Mutating an antibody Fv against excinuclease ABC subunit C

Target, from Roseivirga excinuclease ABC subunit C: MAYGGSVYILTNKNKTTLYTGVTSDLGARLRQHRNKAFPNSFTARYNLTVLVYMEHFSSIEEAIQREKAIKAKTRANKEKLIDSVNPNWDDLANEVLNW

Starting Fv (heavy chain H:, light chain L:, each numbered sequentially): VH: EVQLLESGGGLVQPGGSLRLSCAASGFHLFVYIMSWVRQAPGKGLEWVSAIEEVQGKTYYADSVKGRFTISRDNSKNTLYLQMNSLRAEDTAVYYCAKSKLFDNVLAFWGQGTLVTVSS VL: DIQMTQSPSSLSASVGDRVTITCRASQSISSYLNWYQQKPGKAPKLLIYAASKLASGVPSRFSGSGSGTDFTLTISSLQPEDFATYYCQQDYSYPFTFGQGTKVEIK

Computed backbone of the complex, before any changes:
Amino acid sequence: MAYGGSVYILTNKNKTTLYTGVTSDLGARLRQHRNKAFPNSFTARYNLTVLVYMEHFSSIEEAIQREKAIKAKTRANKEKLIDSVNPNWDDLANEVLNW
Amino acid sequence: EVQLLESGGGLVQPGGSLRLSCAASGFHLFVYIMSWVRQAPGKGLEWVSAIEEVQGKTYYADSVKGRFTISRDNSKNTLYLQMNSLRAEDTAVYYCAKSKLFDNVLAFWGQGTLVTVSS
Amino acid sequence: DIQMTQSPSSLSASVGDRVTITCRASQSISSYLNWYQQKPGKAPKLLIYAASKLASGVPSRFSGSGSGTDFTLTISSLQPEDFATYYCQQDYSYPFTFGQGTKVEIK
Repeated sequence: MAYGGSVYILTNKNKTTLYTGVTSDLGARLRQHRNKAFPNSFTARYNLTVLVYMEHFSSIEEAIQREKAIKAKTRANKEKLIDSVNPNWDDLANEVLNW
Repeated sequence: EVQLLESGGGLVQPGGSLRLSCAASGFHLFVYIMSWVRQAPGKGLEWVSAIEEVQGKTYYADSVKGRFTISRDNSKNTLYLQMNSLRAEDTAVYYCAKSKLFDNVLAFWGQGTLVTVSS
Repeated sequence: DIQMTQSPSSLSASVGDRVTITCRASQSISSYLNWYQQKPGKAPKLLIYAASKLASGVPSRFSGSGSGTDFTLTISSLQPEDFATYYCQQDYSYPFTFGQGTKVEIK
């Protein structure tokens, strides 16, 4: 993958818990979440394996700023963001992991 | 399996309007740059319009700016091209095309829909 | 807008020939240059992206080179299925303009 970074939102199967993250390699980061590479992490403890939002930037600094903006949103506003682009809350992991 | 199916083409008079649709399956439209590209009979390819991933900023060729509007409905996973004030030179096969992930290149193309603008 | 000029407009070649098609941009586009193949009645198919990267499933006889303003598509040994029209396209900046095409015909 080229330079840059991705902001993403994970959820559990029941869509009750949201996690916002940023990474320079979304494919590798999703694989880590699914394999529970960090078993005591928030995402491992709550089984947050469903990718419901992603946004890529040409610089990691832009992605970090976007992550901060998304983290500052209320739960309701995060849901509106997800609904605006992924209204069915489909798992987007196949878009990324098939690279 | 990635599929793009254009529809809505047909015969229309100059000054008329037409809306093209591109139904996508096997992927989520909003993740990619989606584009319309046209080809007049016996002529080359001409890029027409694009909508960017996620936030959906739109861009147009000068030849169509102000007359054509690209949009998408993410709940139906469908891309649209609203064409107004049609002219004879808009006669073409219209393709929708999907980018690669995090890239501008038009990696996958539909089979196209023919628009004929004739009195 | 960035103008893309292909050369030649058409060529005739035999199976087994080495074929070279050039594309020139009116300003630097770095390596943001793509090549497409189109057969009659069919949609274009991506061959090369980022000037030199082979798209998935494309035979290795196709190669691309160049950066800046001058770009080349090479078919090292022309096959019967390669008779088609080839287009370059820049995706450096909007509008993502195409070259006028090069028709490769059987001699």

All structures and binding outcomes here were predicted, and none was measured.

1. H:Phe30 to Ile, H:Val31 to Asn and H:Phe102 to Trp. In CDR-H1, H:Phe30 lay against target Val85, Asn86 and Leu92, and H:Val31 against Met54 and Glu95. In CDR-H3, H:Phe102 met target Met54 and His56. The predicted consequence was greatly weakened binding. No reliable pose emerged to explain it, and the starting Fv remained the current lead.

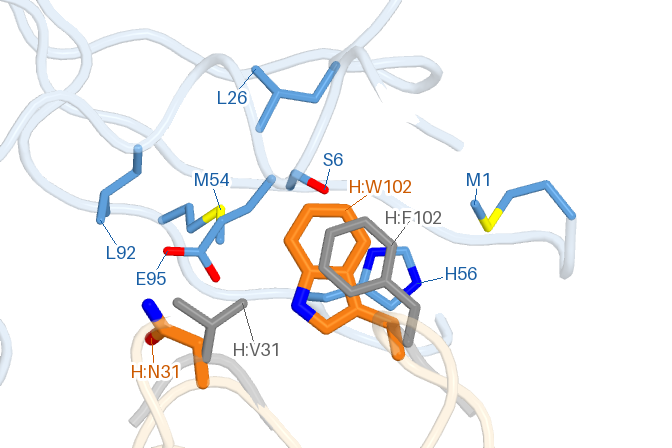
H:Phe102 to Trp and H:Val31 to Asn (old side chains gray, new orange), with target Met54, His56 and Glu95 in blue. Dashes in these pictures mark polar contacts in a single prediction; some don't hold up in repeat predictions, and the text doesn't count them.

2. H:Phe30 to Trp, at the target's Val85/Leu92 patch, and H:Asn104 to Lys, at a CDR-H3 position without steady contact. This candidate likely won on binding and became the current lead. H:Trp30 kept the packing and hydrogen-bonded to the target Val85 backbone, while H:Lys104 found no steady partner. The indole NH, which Phe lacks, plausibly helped, although neither mutation was tested alone.

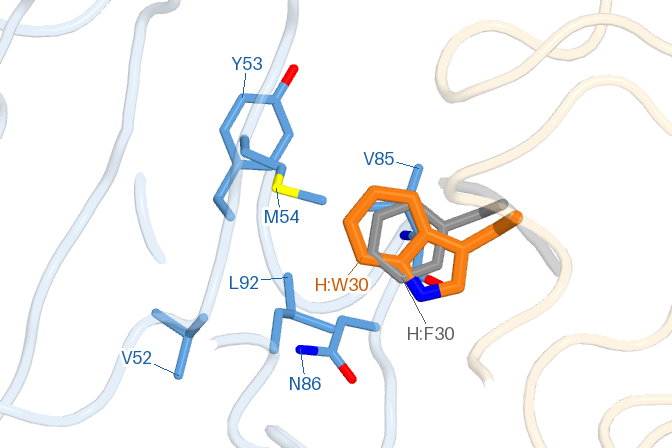
H:Phe30 to Trp, with target Val85, Asn86 and Leu92.

3. H:Val54 to Gln and H:Leu101 to Tyr. The CDR-H2 valine touched target Tyr53 and Glu55, and the CDR-H3 leucine touched Val96 and Trp99. Predicted binding was judged far worse than the current lead's. The new residues hydrogen-bonded to the target backbone at Met54 and Trp99, respectively, but left Tyr53 and Val96. Both may have been too bulky.

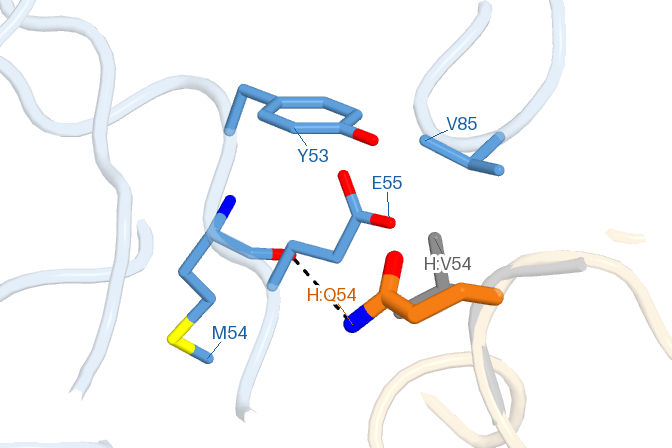
H:Val54 to Gln, with target Tyr53, Met54 and Glu55.

4. H:Ile33 to Leu, H:Leu101 to Lys and H:Phe102 to Pro. H:Ile33 in CDR-H1 had no steady contact, while the other two covered target His56, Val96 and Trp99. Once these were introduced, the modelled interaction strengthened, and all were kept. H:Lys101 touched target Trp99, as H:Val31 and H:Tyr32 now did. H:Leu33 and H:Pro102 made no consistent contact, so loop reshaping may have contributed.

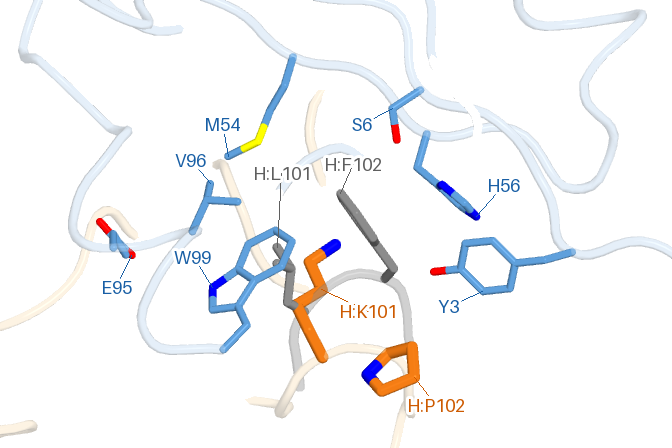
H:Phe102 to Pro and H:Leu101 to Lys, with target His56, Val96 and Trp99.

5. H:Val54 to Ala and H:Lys101 to Gly. The valine rested on target Tyr53 and Glu55, the lysine on Trp99. The computed verdict was improvement, making this the current lead. H:Ala54 kept target Tyr53, its neighbours H:Glu53 and H:Gln55 gained packing on His56 and Glu55, and H:Gly101 only grazed Trp99. Smaller residues perhaps let the loops settle closer.

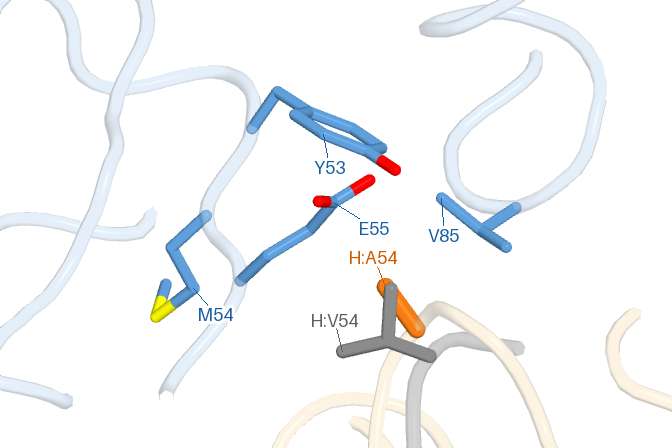
H:Val54 to Ala, with target Tyr53 and Glu55.

6. H:Phe27 to His and L:Tyr32 to Phe. The former, in CDR-H1, brushed target Glu95, and the latter, in CDR-L1, covered Met1 and Ala2. Against the current lead, the pair likely tied on binding and was not kept. H:His27 packed against target Glu95, and L:Phe32 retained the old contacts, suggesting that the hydroxyl was dispensable.

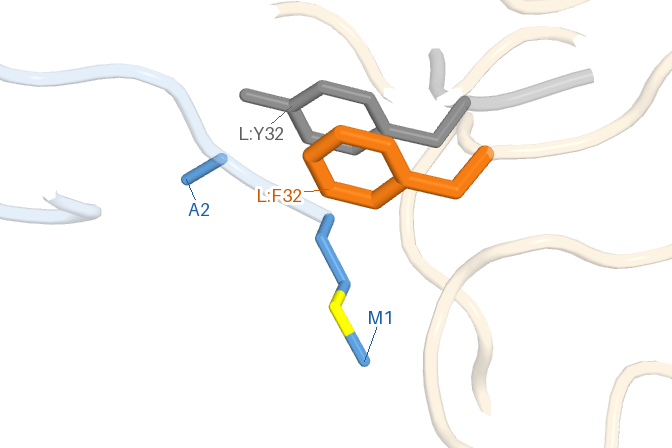
L:Tyr32 to Phe, with target Met1 and Ala2.

7. H:Glu53 to Asp and, in CDR-L3, L:Tyr94 to Pro. The originals touched target His56 and Met1, respectively. Predicted binding was judged about equivalent, so the current lead stayed. H:Asp53 met target Glu55 and hydrogen-bonded to the His56 backbone, while L:Pro94 kept Met1. Further hydrogen bonds appeared elsewhere without evident benefit.

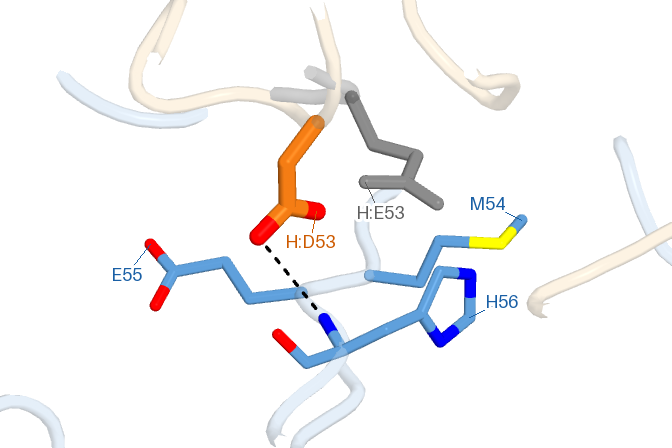
H:Glu53 to Asp, with target Glu55 and His56.

8. H:Pro102 to Ile and L:Asp91 to Phe. In the current lead, the proline now nestled against target Tyr3, His56 and Trp99, and the CDR-L3 aspartate made a backbone hydrogen bond with Met1. With both introduced, the modelled interaction weakened. H:Ile102 kept the same partners, but L:Phe91 lost the bond. That loss or a looser CDR-H3 could have been responsible.

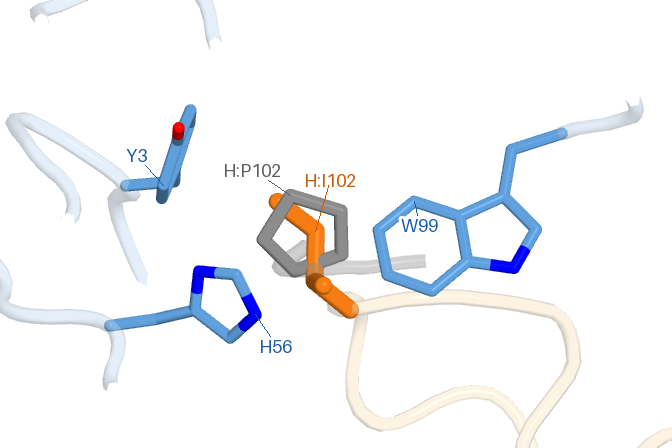
H:Pro102 to Ile, with target Tyr3, His56 and Trp99.

9. H:Trp30 to Ile and H:Lys100 to Tyr. The tryptophan spanned target Tyr53, Val85, Asn86 and Leu92, while the CDR-H3 lysine skimmed Trp99. The computed verdict was severe impairment. H:Ile30 lost target Tyr53 and the Val85 hydrogen bond, and H:Tyr100 found no steady partner. A short aliphatic side chain probably could not replace the indole.

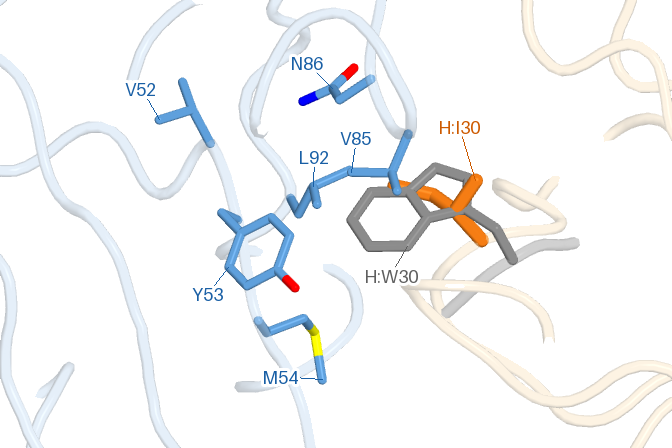
H:Trp30 to Ile, with target Tyr53, Val85 and Leu92.

10. H:Trp30 to Phe and H:Lys104 to Gly. The tryptophan bridged target Tyr53 and the Val85 patch, and the lysine by now touched Met1. Against the current lead, this candidate likely lost heavily on binding. H:Phe30 reached target Met54 but gave up Tyr53 and the hydrogen bond, and H:Gly104 let go of Met1. Either mutation could have mattered.

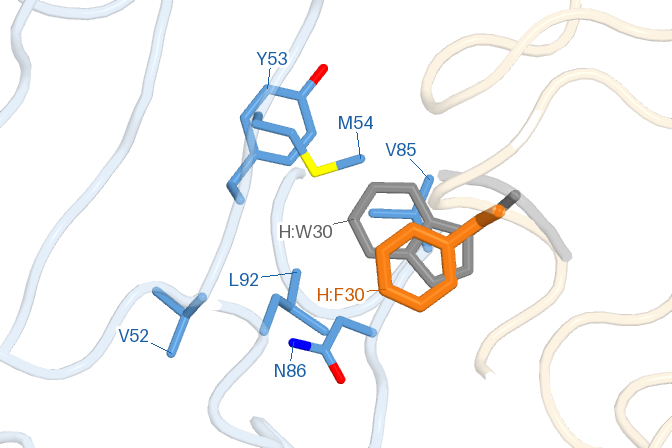
H:Trp30 to Phe, with target Tyr53, Met54 and Val85.

11. H:Phe27 to Leu and L:Tyr32 to Lys. The phenylalanine grazed target Glu95, and the tyrosine lay on Met1 and Ala2. Predicted binding was judged far worse. H:Leu27 stayed marginal, L:Lys32 disengaged, and H:Tyr32 lost its hydrogen bonds to target Glu95 and Trp99. A flexible cation may have suited the target's N-terminus less than a ring did.

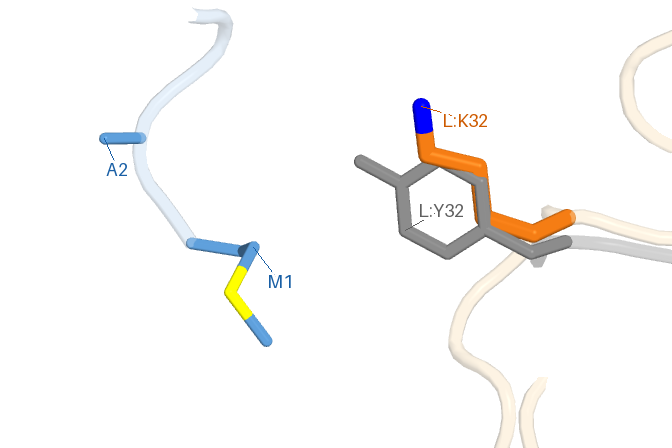
L:Tyr32 to Lys, with target Met1 and Ala2.

12. H:Ala54 to Leu and L:Asp91 to Glu. The alanine touched target Tyr53, and the aspartate's backbone bonded to Met1. Once both were in, the modelled interaction weakened. Yet H:Leu54 added target Glu55 and Val85, and L:Glu91 added hydrogen bonding to Met1. H:Val31 and H:Gln55 lost some packing, so leucine may have crowded its neighbours.

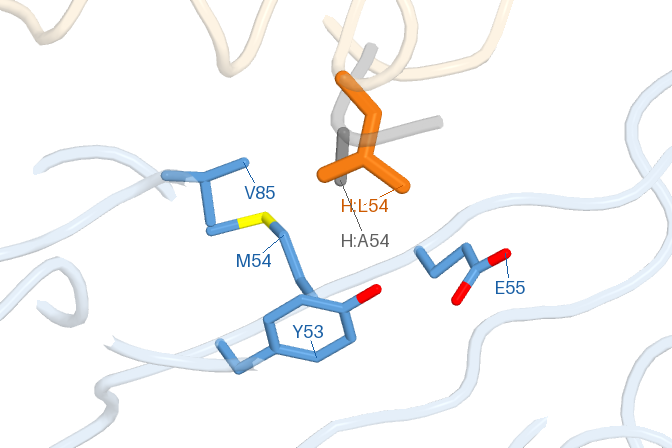
H:Ala54 to Leu, with target Tyr53, Glu55 and Val85.

13. H:Gly101 to Ser and H:Lys104 to Asn. The glycine scarcely reached target Trp99, and the lysine touched Met1. The computed verdict was a large impairment. H:Ser101 hydrogen-bonded to target His56 and packed against Trp99, while H:Asn104 kept Met1, so the contacts did not explain the result.

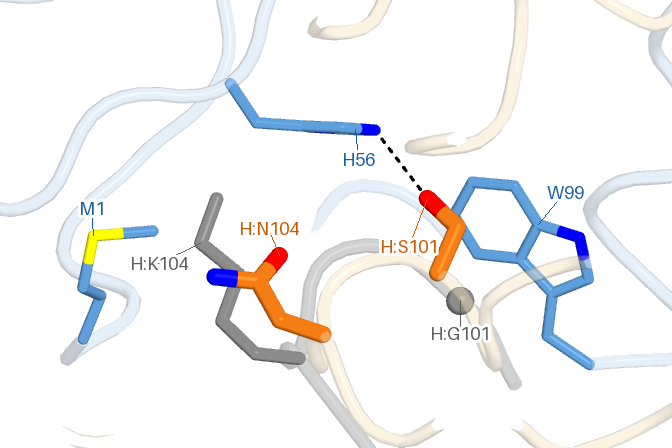
H:Gly101 to Ser and H:Lys104 to Asn, with target Met1, His56 and Trp99.

14. H:Lys100 to Leu and H:Pro102 to Val. The lysine brushed target Trp99, and the proline met Tyr3, His56 and Trp99. The predicted consequence was weakened binding. H:Leu100 remained peripheral, H:Val102 lost target Tyr3, and H:Lys104 and L:Tyr32 slipped off Met1. Proline's rigidity may have helped hold this region together.

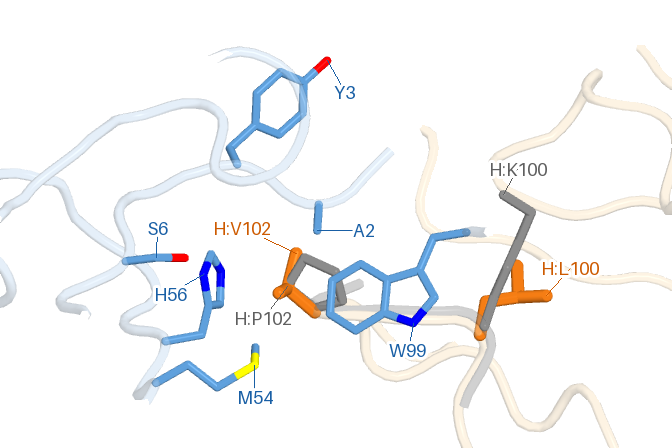
H:Pro102 to Val and H:Lys100 to Leu, with target Tyr3, His56 and Trp99.

15. H:Phe27 to Tyr and H:Tyr32 to Asp, both in CDR-H1. H:Phe27 skimmed target Glu95, whereas H:Tyr32 packed against and hydrogen-bonded to Glu95 and Trp99. Against the current lead, the pair likely lost by a wide margin. H:Tyr27 leaned on target Glu95, but H:Asp32 only grazed Trp99. Removing the ring and placing an acid near a glutamate were plausible costs.

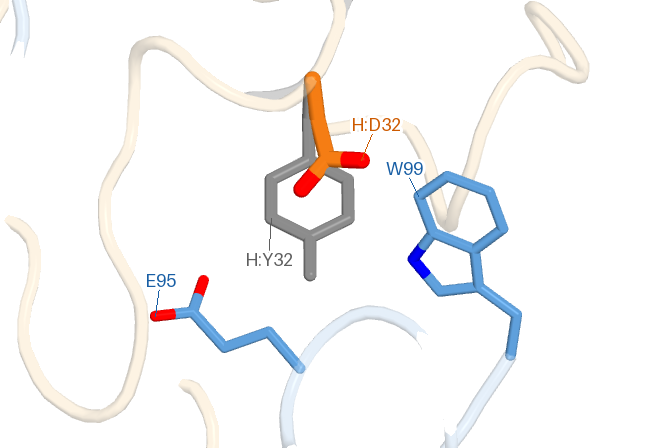
H:Tyr32 to Asp, with target Glu95 and Trp99.

16. H:Phe27 to Tyr and, in CDR-L3, L:Ser93 to Ala. The originals made glancing contact with target Glu95 and Met1, respectively. Predicted binding was judged about equivalent, and the current lead stayed. Both contacts remained slight. Since H:Tyr27 appeared tolerated, H:Asp32 was the likely cause of the previous drop.

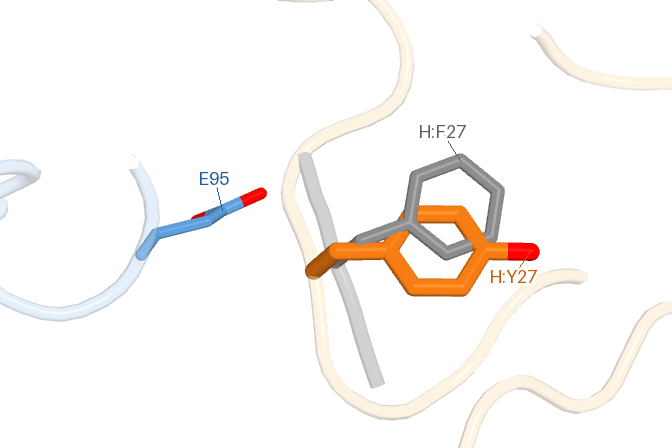
H:Phe27 to Tyr, with target Glu95.

17. H:Trp30 to Phe, H:Pro102 to Phe and L:Ser93 to Asp. The tryptophan held target Tyr53 and the Val85 patch, the proline met Tyr3, His56 and Trp99, and the serine brushed Met1. With these introduced, the modelled interaction weakened. H:Phe30 again lost target Tyr53 and the hydrogen bond, H:Phe102 traded Tyr3 for Leu26 and Met54, and L:Asp93 had no steady contact. The new packing apparently failed to cover the losses.

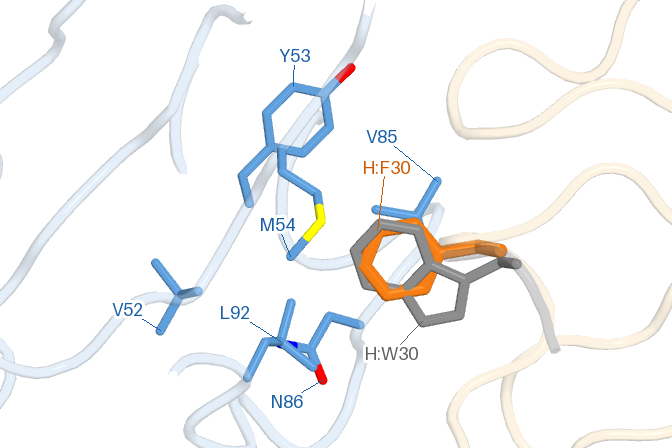
H:Trp30 to Phe, with target Tyr53, Val85 and Leu92.

Candidate 5 was the best overall, with a confidently modelled interface and far better predicted binding than the start. It carried H:Trp30, H:Leu33, H:Ala54, H:Gly101, H:Pro102 and H:Lys104.

Final Fv: VH: EVQLLESGGGLVQPGGSLRLSCAASGFHLWVYLMSWVRQAPGKGLEWVSAIEEAQGKTYYADSVKGRFTISRDNSKNTLYLQMNSLRAEDTAVYYCAKSKGPDKVLAFWGQGTLVTVSS VL: DIQMTQSPSSLSASVGDRVTITCRASQSISSYLNWYQQKPGKAPKLLIYAASKLASGVPSRFSGSGSGTDFTLTISSLQPEDFATYYCQQDYSYPFTFGQGTKVEIK

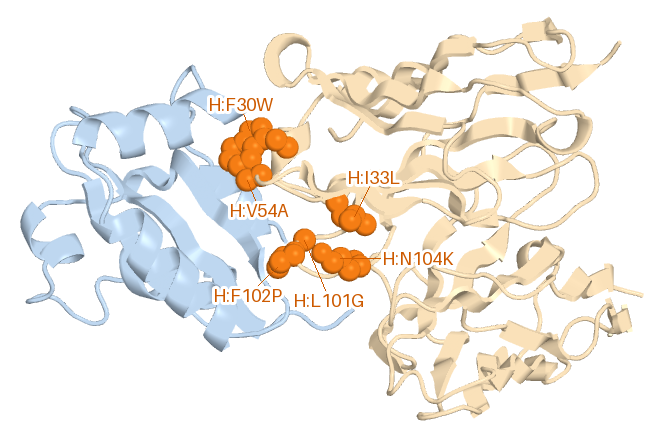
The final complex, with the target pale blue, the binder pale orange and mutated side chains as orange spheres.

Mutations always came in groups, so preferences at single positions are inferences. The predictions favored an aromatic CDR-H1, with H:Trp30 spanning target Tyr53, Val85, Asn86 and Leu92 and bonding to the Val85 backbone, and H:Tyr32 engaging Glu95 and Trp99. H:His28, never varied, hydrogen-bonded to target Asp90 and Glu95.

Along the target strand from Tyr53 to His56, they favored a small H:Ala54 between polar neighbours. In CDR-H3, they favored H:Gly101 followed by H:Pro102 against target Tyr3, His56 and Trp99, with H:Lys104 near Met1. An aromatic ring at L:32, either Tyr or Phe, suited the target's N-terminus.

Predicted binding fell in candidates with smaller residues at H:30, larger ones at H:54, Asp at H:32, Lys at L:32, or replacements in the Gly-Pro pair. Extra hydrogen bonds or packing alone were no reliable sign of improvement.